Scientist: The target is a chemotaxis protein from Pseudomonas, possibly a single domain of it: MKVSLSVAGLARSNESEKNSDIGESDLSATIRQLLKLIRELKAQLAEKMAELQALMAQQGLDAETRQMRAQALQTEVGSLSGALSSANAQLVKVIREEGLSAEQSASIASLM

The starting antibody Fv, numbered sequentially along each chain, is: VH: EVQLVQSGPEVKKPGASIKVSCRASGYDFTGYLITWVRQAPGQGLEWMGWIADYNGDTNSAQKFQGRVTMTTDTSTSTAYMEVRSLRSDDTAVYYCARTPFLIGLPLSIDYWGQGTLVTVSS VL: DIVMTQSPLSLPVTLGQPASISCRSSRGPPGEFGPFLLNWFQQRPGQSPRRLIHNVFMRDSGVPDRFSGSGSRTDFTLKISRVEAEDVGVYYCMQSSSSLATFGQGTKVEIK

Co-folded model of the target and the binder:
Amino acid sequence: MKVSLSVAGLARSNESEKNSDIGESDLSATIRQLLKLIRELKAQLAEKMAELQALMAQQGLDAETRQMRAQALQTEVGSLSGALSSANAQLVKVIREEGLSAEQSASIASLM
Amino acid sequence: EVQLVQSGPEVKKPGASIKVSCRASGYDFTGYLITWVRQAPGQGLEWMGWIADYNGDTNSAQKFQGRVTMTTDTSTSTAYMEVRSLRSDDTAVYYCARTPFLIGLPLSIDYWGQGTLVTVSS
Amino acid sequence: DIVMTQSPLSLPVTLGQPASISCRSSRGPPGEFGPFLLNWFQQRPGQSPRRLIHNVFMRDSGVPDRFSGSGSRTDFTLKISRVEAEDVGVYYCMQSSSSLATFGQGTKVEIK
Repeated sequence: MKVSLSVAGLARSNESEKNSDIGESDLSATIRQLLKLIRELKAQLAEKMAELQALMAQQGLDAETRQMRAQALQTEVGSLSGALSSANAQLVKVIREEGLSAEQSASIASLM
Repeated sequence: EVQLVQSGPEVKKPGASIKVSCRASGYDFTGYLITWVRQAPGQGLEWMGWIADYNGDTNSAQKFQGRVTMTTDTSTSTAYMEVRSLRSDDTAVYYCARTPFLIGLPLSIDYWGQGTLVTVSS
Repeated sequence: DIVMTQSPLSLPVTLGQPASISCRSSRGPPGEFGPFLLNWFQQRPGQSPRRLIHNVFMRDSGVPDRFSGSGSRTDFTLKISRVEAEDVGVYYCMQSSSSLATFGQGTKVEIK
């Protein structure tokens, strides 16, 4: 039996299920929102990196077109990496400000 | 500008310990890991471990577990790495390095200290 | 544990000619980022290492475009399209997981 949901509908469903563990955690709302943002940025980054690798493996593509598309993808990867780093730095600051226990800090690592 | 400035060279006898310091500036120290790497004379780079300032977590290569202690002082933005029970084959340049901290994501190294030569000789 | 094997270990090159350095891992690290966990470092004589390439393909800021990275799965390559005198030094690959990292043995590049 084949699932016939649209690709966009299936992706949205999966993302909502991935975040239920964050929503049910005993972490603050600020930390939960940062974890959700970090997960979203990681997913986007992984997608763009996979696109870049597929581009580099594509046969029959002329070098000029490959270089142009690779540059665009590298720019997106750089932007997403920067956003992810900023979100992670903010998460670290909030963890310190809230004075989380070692157990809570380990929980955060598992939810990433 | 990101800088990692390490303590000066040291000579030690076997069985002693050494504590190398690494003072960070030009960035938010609490948002990054400090990674330690060593290089014996004429040899390649050897990854030792890392420390996270924000919670004190460390991880080190199995080879160094039990002999290496890594700490930080947030107030001075300084990381420390101590090797105990030194042997002659611990003679190396010890580097601290900055690792962008993405909880649960793979490690890299974007900036390096100048290195600290530690010589262990009888 | 991942073992990183570089070849060649010594690479004499003629100025202005291309150079190619190979890096092979004993196995890829797990996870969706696993294929992309490869970095290249340059260490000039008497200096600290510096990163040239991260995420297999991504040149660091200020790195000349004559340097390029490629590869997938367990086989990776650093290329220098036209070697210059300032490129003398030792080049290391590094692969990492979320908690551990491993360097290759290094490849010494020198002008013939």

Colleague: Every structure and effect described here comes from computational prediction, not from measurement.

Scientist: What happens on changing light methionine 58 to glutamate? It sits in CDR-L2, against the target's Gln74 and Val77.

Colleague: Predicted binding is reduced, and the mutant has no reliable docked position. A charged carboxylate probably suits the greasy surface of Val77 less well than methionine does.

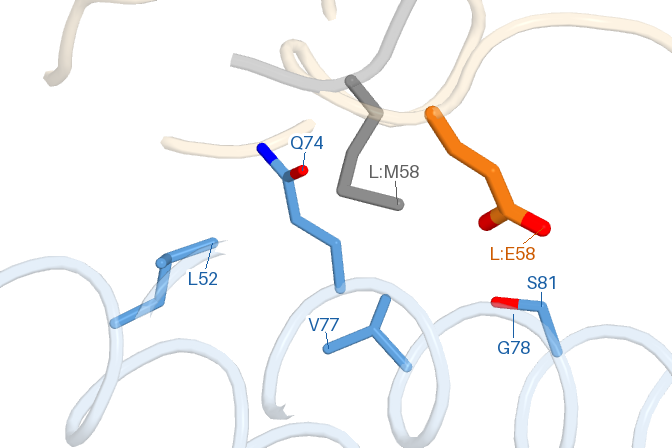
Light methionine 58 to glutamate near the target's Gln74 and Val77, with the old side chain gray, the new one orange and target residues blue. In every panel, a dashed line is a polar contact in that particular model; the text follows the consensus of the predictions, so the two can differ.

Scientist: In CDR-L1, light Glu32 touches the target's Ala46, and light Phe36 its Met49 and Gln53. How about glutamate 32 to aspartate with phenylalanine 36 to tyrosine?

Colleague: The pair reduces predicted binding and leaves the placement uncertain. Aspartate has less reach and tyrosine adds a hydroxyl beside a nonpolar residue, so either could be responsible.

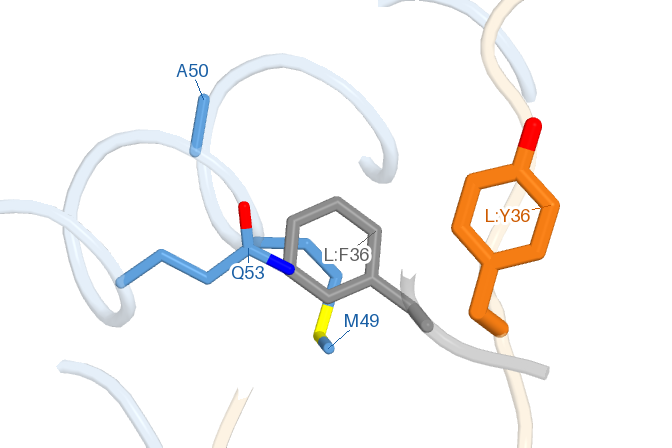
Light phenylalanine 36 to tyrosine, with the target's Met49, Ala50 and Gln53.

Scientist: In CDR-H3, take heavy leucine 102 to glycine and isoleucine 103 to asparagine. Leu102 meets the target's Leu84 and Asn88, while Ile103 touches Ala109 and Met112 and makes a backbone hydrogen bond to Asn88.

Colleague: Predicted binding is reduced, with no dependable model of the complex. Removing two neighboring hydrophobic side chains likely costs the loop its grip, though their effects can't be separated.

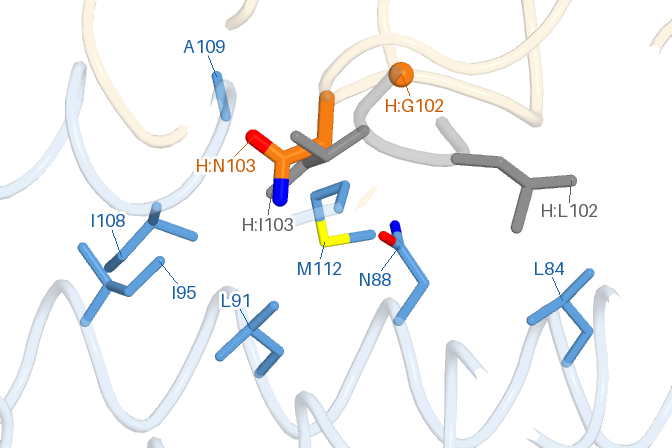
Heavy leucine 102 to glycine and isoleucine 103 to asparagine, overlaid on the earlier design's pose near the target's Leu84, Asn88, Ala109 and Met112.

Scientist: And light phenylalanine 36 to histidine alone, facing the target's Met49 and Gln53?

Colleague: That reduces predicted binding, and the new contacts are unclear. Histidine keeps a ring, but a smaller, more polar one, which may pack poorly against methionine.

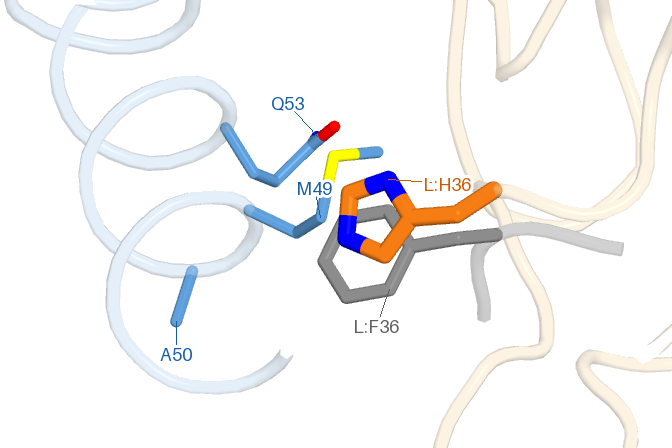
Light phenylalanine 36 to histidine beside the target's Met49, Ala50 and Gln53.

Scientist: Suppose light glutamate 32 to aspartate, by the target's Ala46, comes with light leucine 100 to serine, a CDR-L3 position without lasting target contact.

Colleague: Predicted binding is reduced, and no trustworthy arrangement emerges. Leu100 might support the loops from within, or the shorter acid might be at fault. The starting sequence remains the working design.

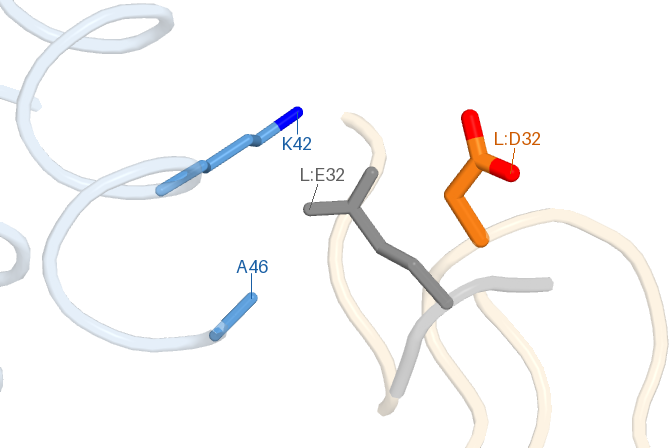
Light glutamate 32 to aspartate, with the target's Lys42 and Ala46.

Scientist: What about heavy aspartate 28 to asparagine, in CDR-H1? The aspartate has no regular contact with the target.

Colleague: Predicted binding is greatly improved, and this becomes the working design. Asn28 makes no consistent contact either. Elsewhere, heavy Leu102 takes over the target's Lys42 from heavy Leu105, and heavy Ile103 gains Leu91 and Val92. Removing the charge may let the loops settle differently, but local contacts don't explain the gain.

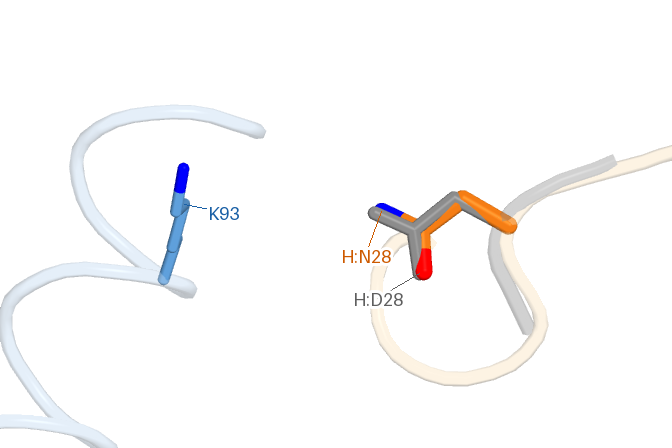
Heavy aspartate 28 to asparagine, with the target's Lys93.

Scientist: Heavy Leu102 now touches the target's Lys42, Leu84, Asn88 and Met112. How does leucine 102 to phenylalanine fare?

Colleague: Predicted binding is sharply reduced. The ring keeps Lys42 and Leu84 but loses the other two. Heavy Asp53 gains a backbone hydrogen bond to the target's Arg96, while heavy Thr30 loses its bond there, and light Glu32 lets go of Lys42 and Ala43. This ring's shape may fit badly enough to shift the whole interface.

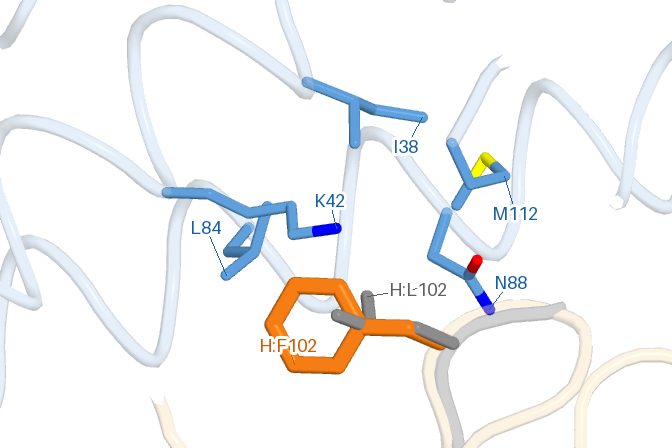
Heavy leucine 102 to phenylalanine among the target's Lys42, Leu84, Asn88 and Met112.

Scientist: Heavy Asn55, in CDR-H2, only grazes the target's Ser105. What does asparagine 55 to arginine do?

Colleague: It leaves predicted binding essentially unchanged and isn't kept. Arginine rests against Ser105 and hydrogen-bonds to it, but a bond at the rim may do little more than replace one with water.

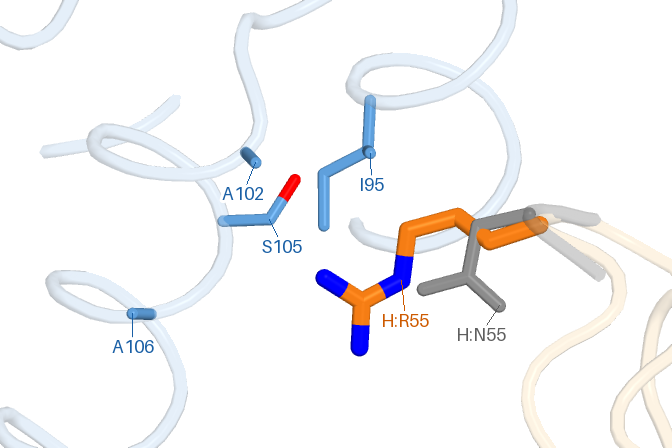
Heavy asparagine 55 to arginine near the target's Ile95 and Ser105.

Scientist: Consider heavy isoleucine 103 to threonine with heavy glycine 104 to leucine. Ile103 has its backbone bond to the target's Asn88 and lies against Leu91, Val92 and Ala109; Gly104 has no stable contact.

Colleague: Predicted binding is strongly reduced, and the docking becomes unreliable. Threonine brings a hydroxyl to a hydrophobic patch, and replacing glycine may restrict the loop's turn. Either could matter.

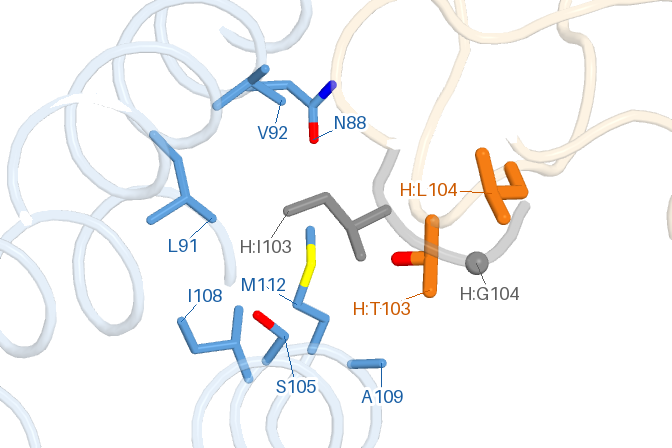
Heavy isoleucine 103 to threonine and glycine 104 to leucine, with the target's Asn88, Leu91, Val92 and Ala109.

Scientist: What if heavy leucine 102 to phenylalanine is paired with light phenylalanine 36 to leucine? The first site touches the target's Lys42, Leu84, Asn88 and Met112, the second Met49 and Ala50.

Colleague: Together they leave predicted binding much reduced, without a credible pose. The heavy mutation was already costly alone, so this says little about leucine at light 36.

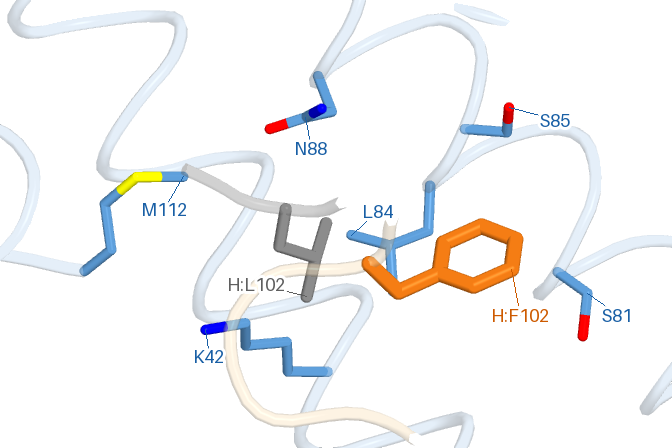
Heavy leucine 102 to phenylalanine, with the target's Lys42, Leu84 and Asn88.

Scientist: And heavy isoleucine 103 to valine with light phenylalanine 33 to arginine? Ile103 holds the target's Asn88, Leu91, Val92 and Ala109, and Phe33, in CDR-L1, covers Lys42, Leu45, Ala46 and Leu84.

Colleague: Predicted binding is greatly reduced, and the antibody's position is uncertain. Valine trims a carbon, while arginine puts a positive charge among leucines and beside a lysine. The second looks harsher, but neither is tested alone.

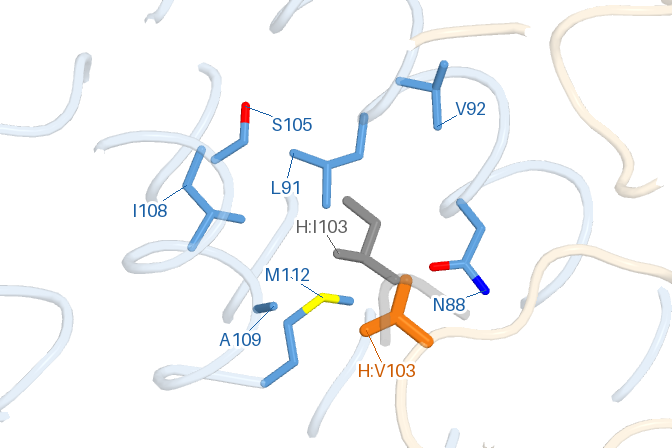
Heavy isoleucine 103 to valine near the target's Leu91, Val92 and Ala109.

Scientist: Light Phe57, in CDR-L2, lies on the target's Met49, Leu52 and Gln53. What comes of phenylalanine 57 to arginine?

Colleague: Predicted binding is severely reduced, with no convincing complex. This largely nonpolar stretch of helix probably offers nothing to offset burying a charge.

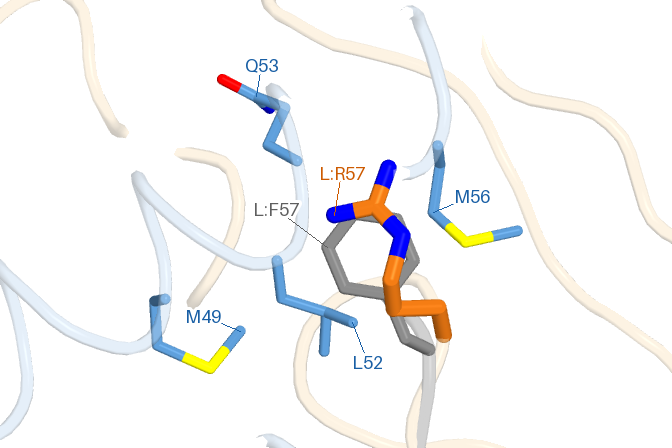
Light phenylalanine 57 to arginine, overlaid on the earlier design's pose beside the target's Met49, Leu52, Gln53 and Met56.

Scientist: How about heavy glycine 31 to threonine, in CDR-H1, where the glycine makes no persistent contact?

Colleague: Predicted binding is improved, so the mutation joins the working design. Thr31 reaches the target's Ala89, plausibly filling a small gap and steadying the loop. The gain comes even though light Glu32 loses the target's Lys42 and Ala43, and light Phe33 loses Ala46.

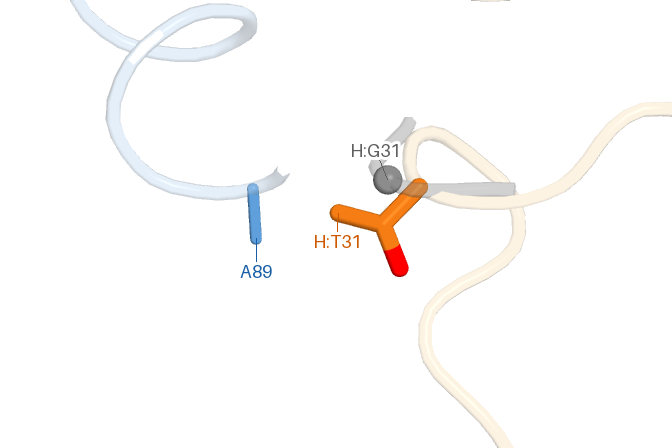
Heavy glycine 31 to threonine, with the target's Ala89.

Scientist: In this design, light Phe57 touches the target's Met49, Leu52, Gln53 and Met56. What about phenylalanine 57 to leucine?

Colleague: Predicted binding is about unchanged, and phenylalanine stays. Leucine keeps all but Met56. Light Glu32 picks up the target's Ala43, while light Ser72 loses Gln53. Set beside arginine, this suggests the site needs hydrophobicity more than a ring.

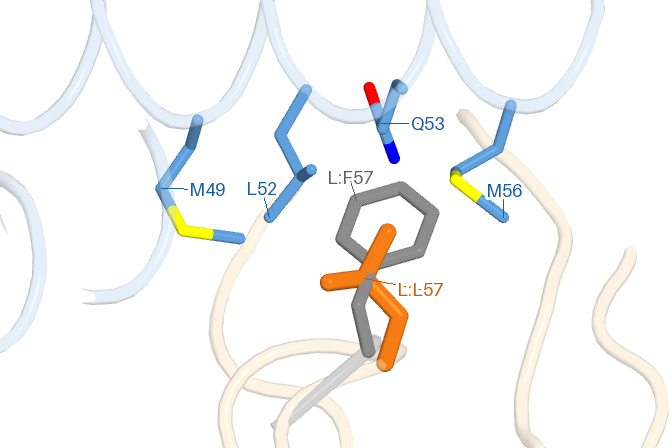
Light phenylalanine 57 to leucine, with the target's Met49, Leu52, Gln53 and Met56.

Scientist: Take heavy leucine 102 to tryptophan with light asparagine 55 to tryptophan. Leu102 contacts the target's Lys42, Leu84 and Asn88, and Asn55, in CDR-L2, touches Met49.

Colleague: The combination improves predicted binding and is carried forward. Both tryptophans keep the earlier contacts and add the target's Leu45. Light Phe33 regains Ala46, and light Phe36 loses Ala50. Covering Leu45 from both chains may explain the gain, but neither mutation can be credited alone. Bulk alone seems not to explain phenylalanine's result at heavy 102; ring shape or the accompanying mutations may matter.

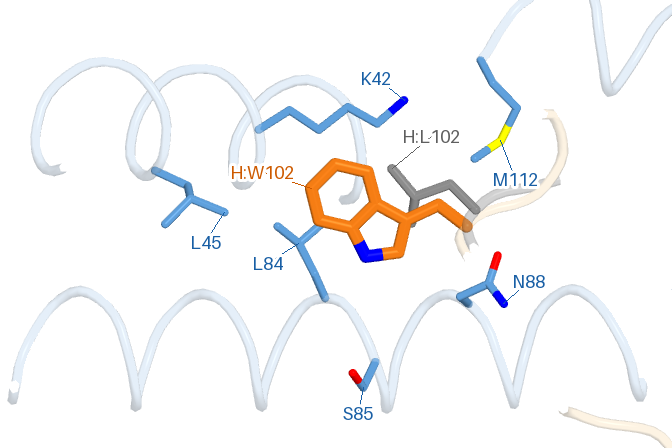
Heavy leucine 102 to tryptophan among the target's Lys42, Leu45, Leu84 and Asn88.

Scientist: Which design comes out best overall?

Colleague: This one, with heavy Asn28, Thr31 and Trp102 and light Trp55. Its modelled interface is confident, and its predicted binding is greatly improved over the start: VH: EVQLVQSGPEVKKPGASIKVSCRASGYNFTTYLITWVRQAPGQGLEWMGWIADYNGDTNSAQKFQGRVTMTTDTSTSTAYMEVRSLRSDDTAVYYCARTPFWIGLPLSIDYWGQGTLVTVSS VL: DIVMTQSPLSLPVTLGQPASISCRSSRGPPGEFGPFLLNWFQQRPGQSPRRLIHWVFMRDSGVPDRFSGSGSRTDFTLKISRVEAEDVGVYYCMQSSSSLATFGQGTKVEIK

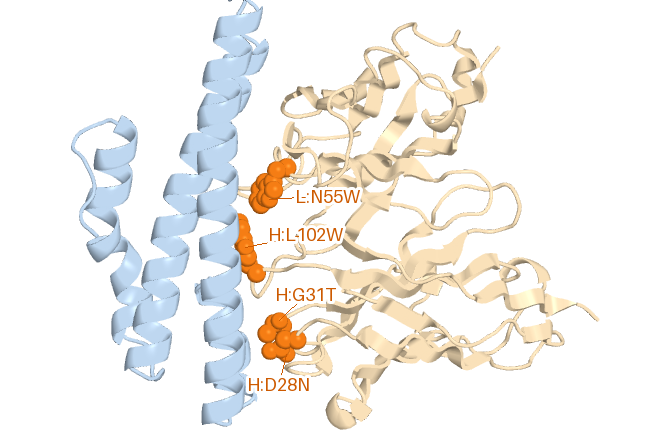
The final complex, with the target pale blue, the antibody pale orange and side chains that differ from the start as orange spheres.

Scientist: So what does this target want from a binder?

Colleague: The predictions favor hydrophobic cover across its helices. In the heavy chain, Trp102 spans the target's Lys42, Leu45, Leu84 and Asn88, while Ile103 sits against Leu91, Val92, Ile108, Ala109 and Met112. Heavy Phe101 and Ile103 make backbone hydrogen bonds to Asn88, and heavy Tyr54 covers Val92, Ile95 and Arg96. Neutral asparagine is preferred to aspartate at heavy 28, and threonine to glycine at heavy 31.

In the light chain, they favor aromatic Phe33, Phe36 and Trp55 along the target's Leu45 to Met49, with Trp55 supported only alongside heavy Trp102. Phenylalanine or leucine suits light 57, and methionine suits light 58, against the target's Val77.

They argue against arginine at light 57, glutamate at light 58, histidine at light 36 and phenylalanine at heavy 102. Smaller or polar residues at heavy 103 also look risky, although they only appear in paired mutations.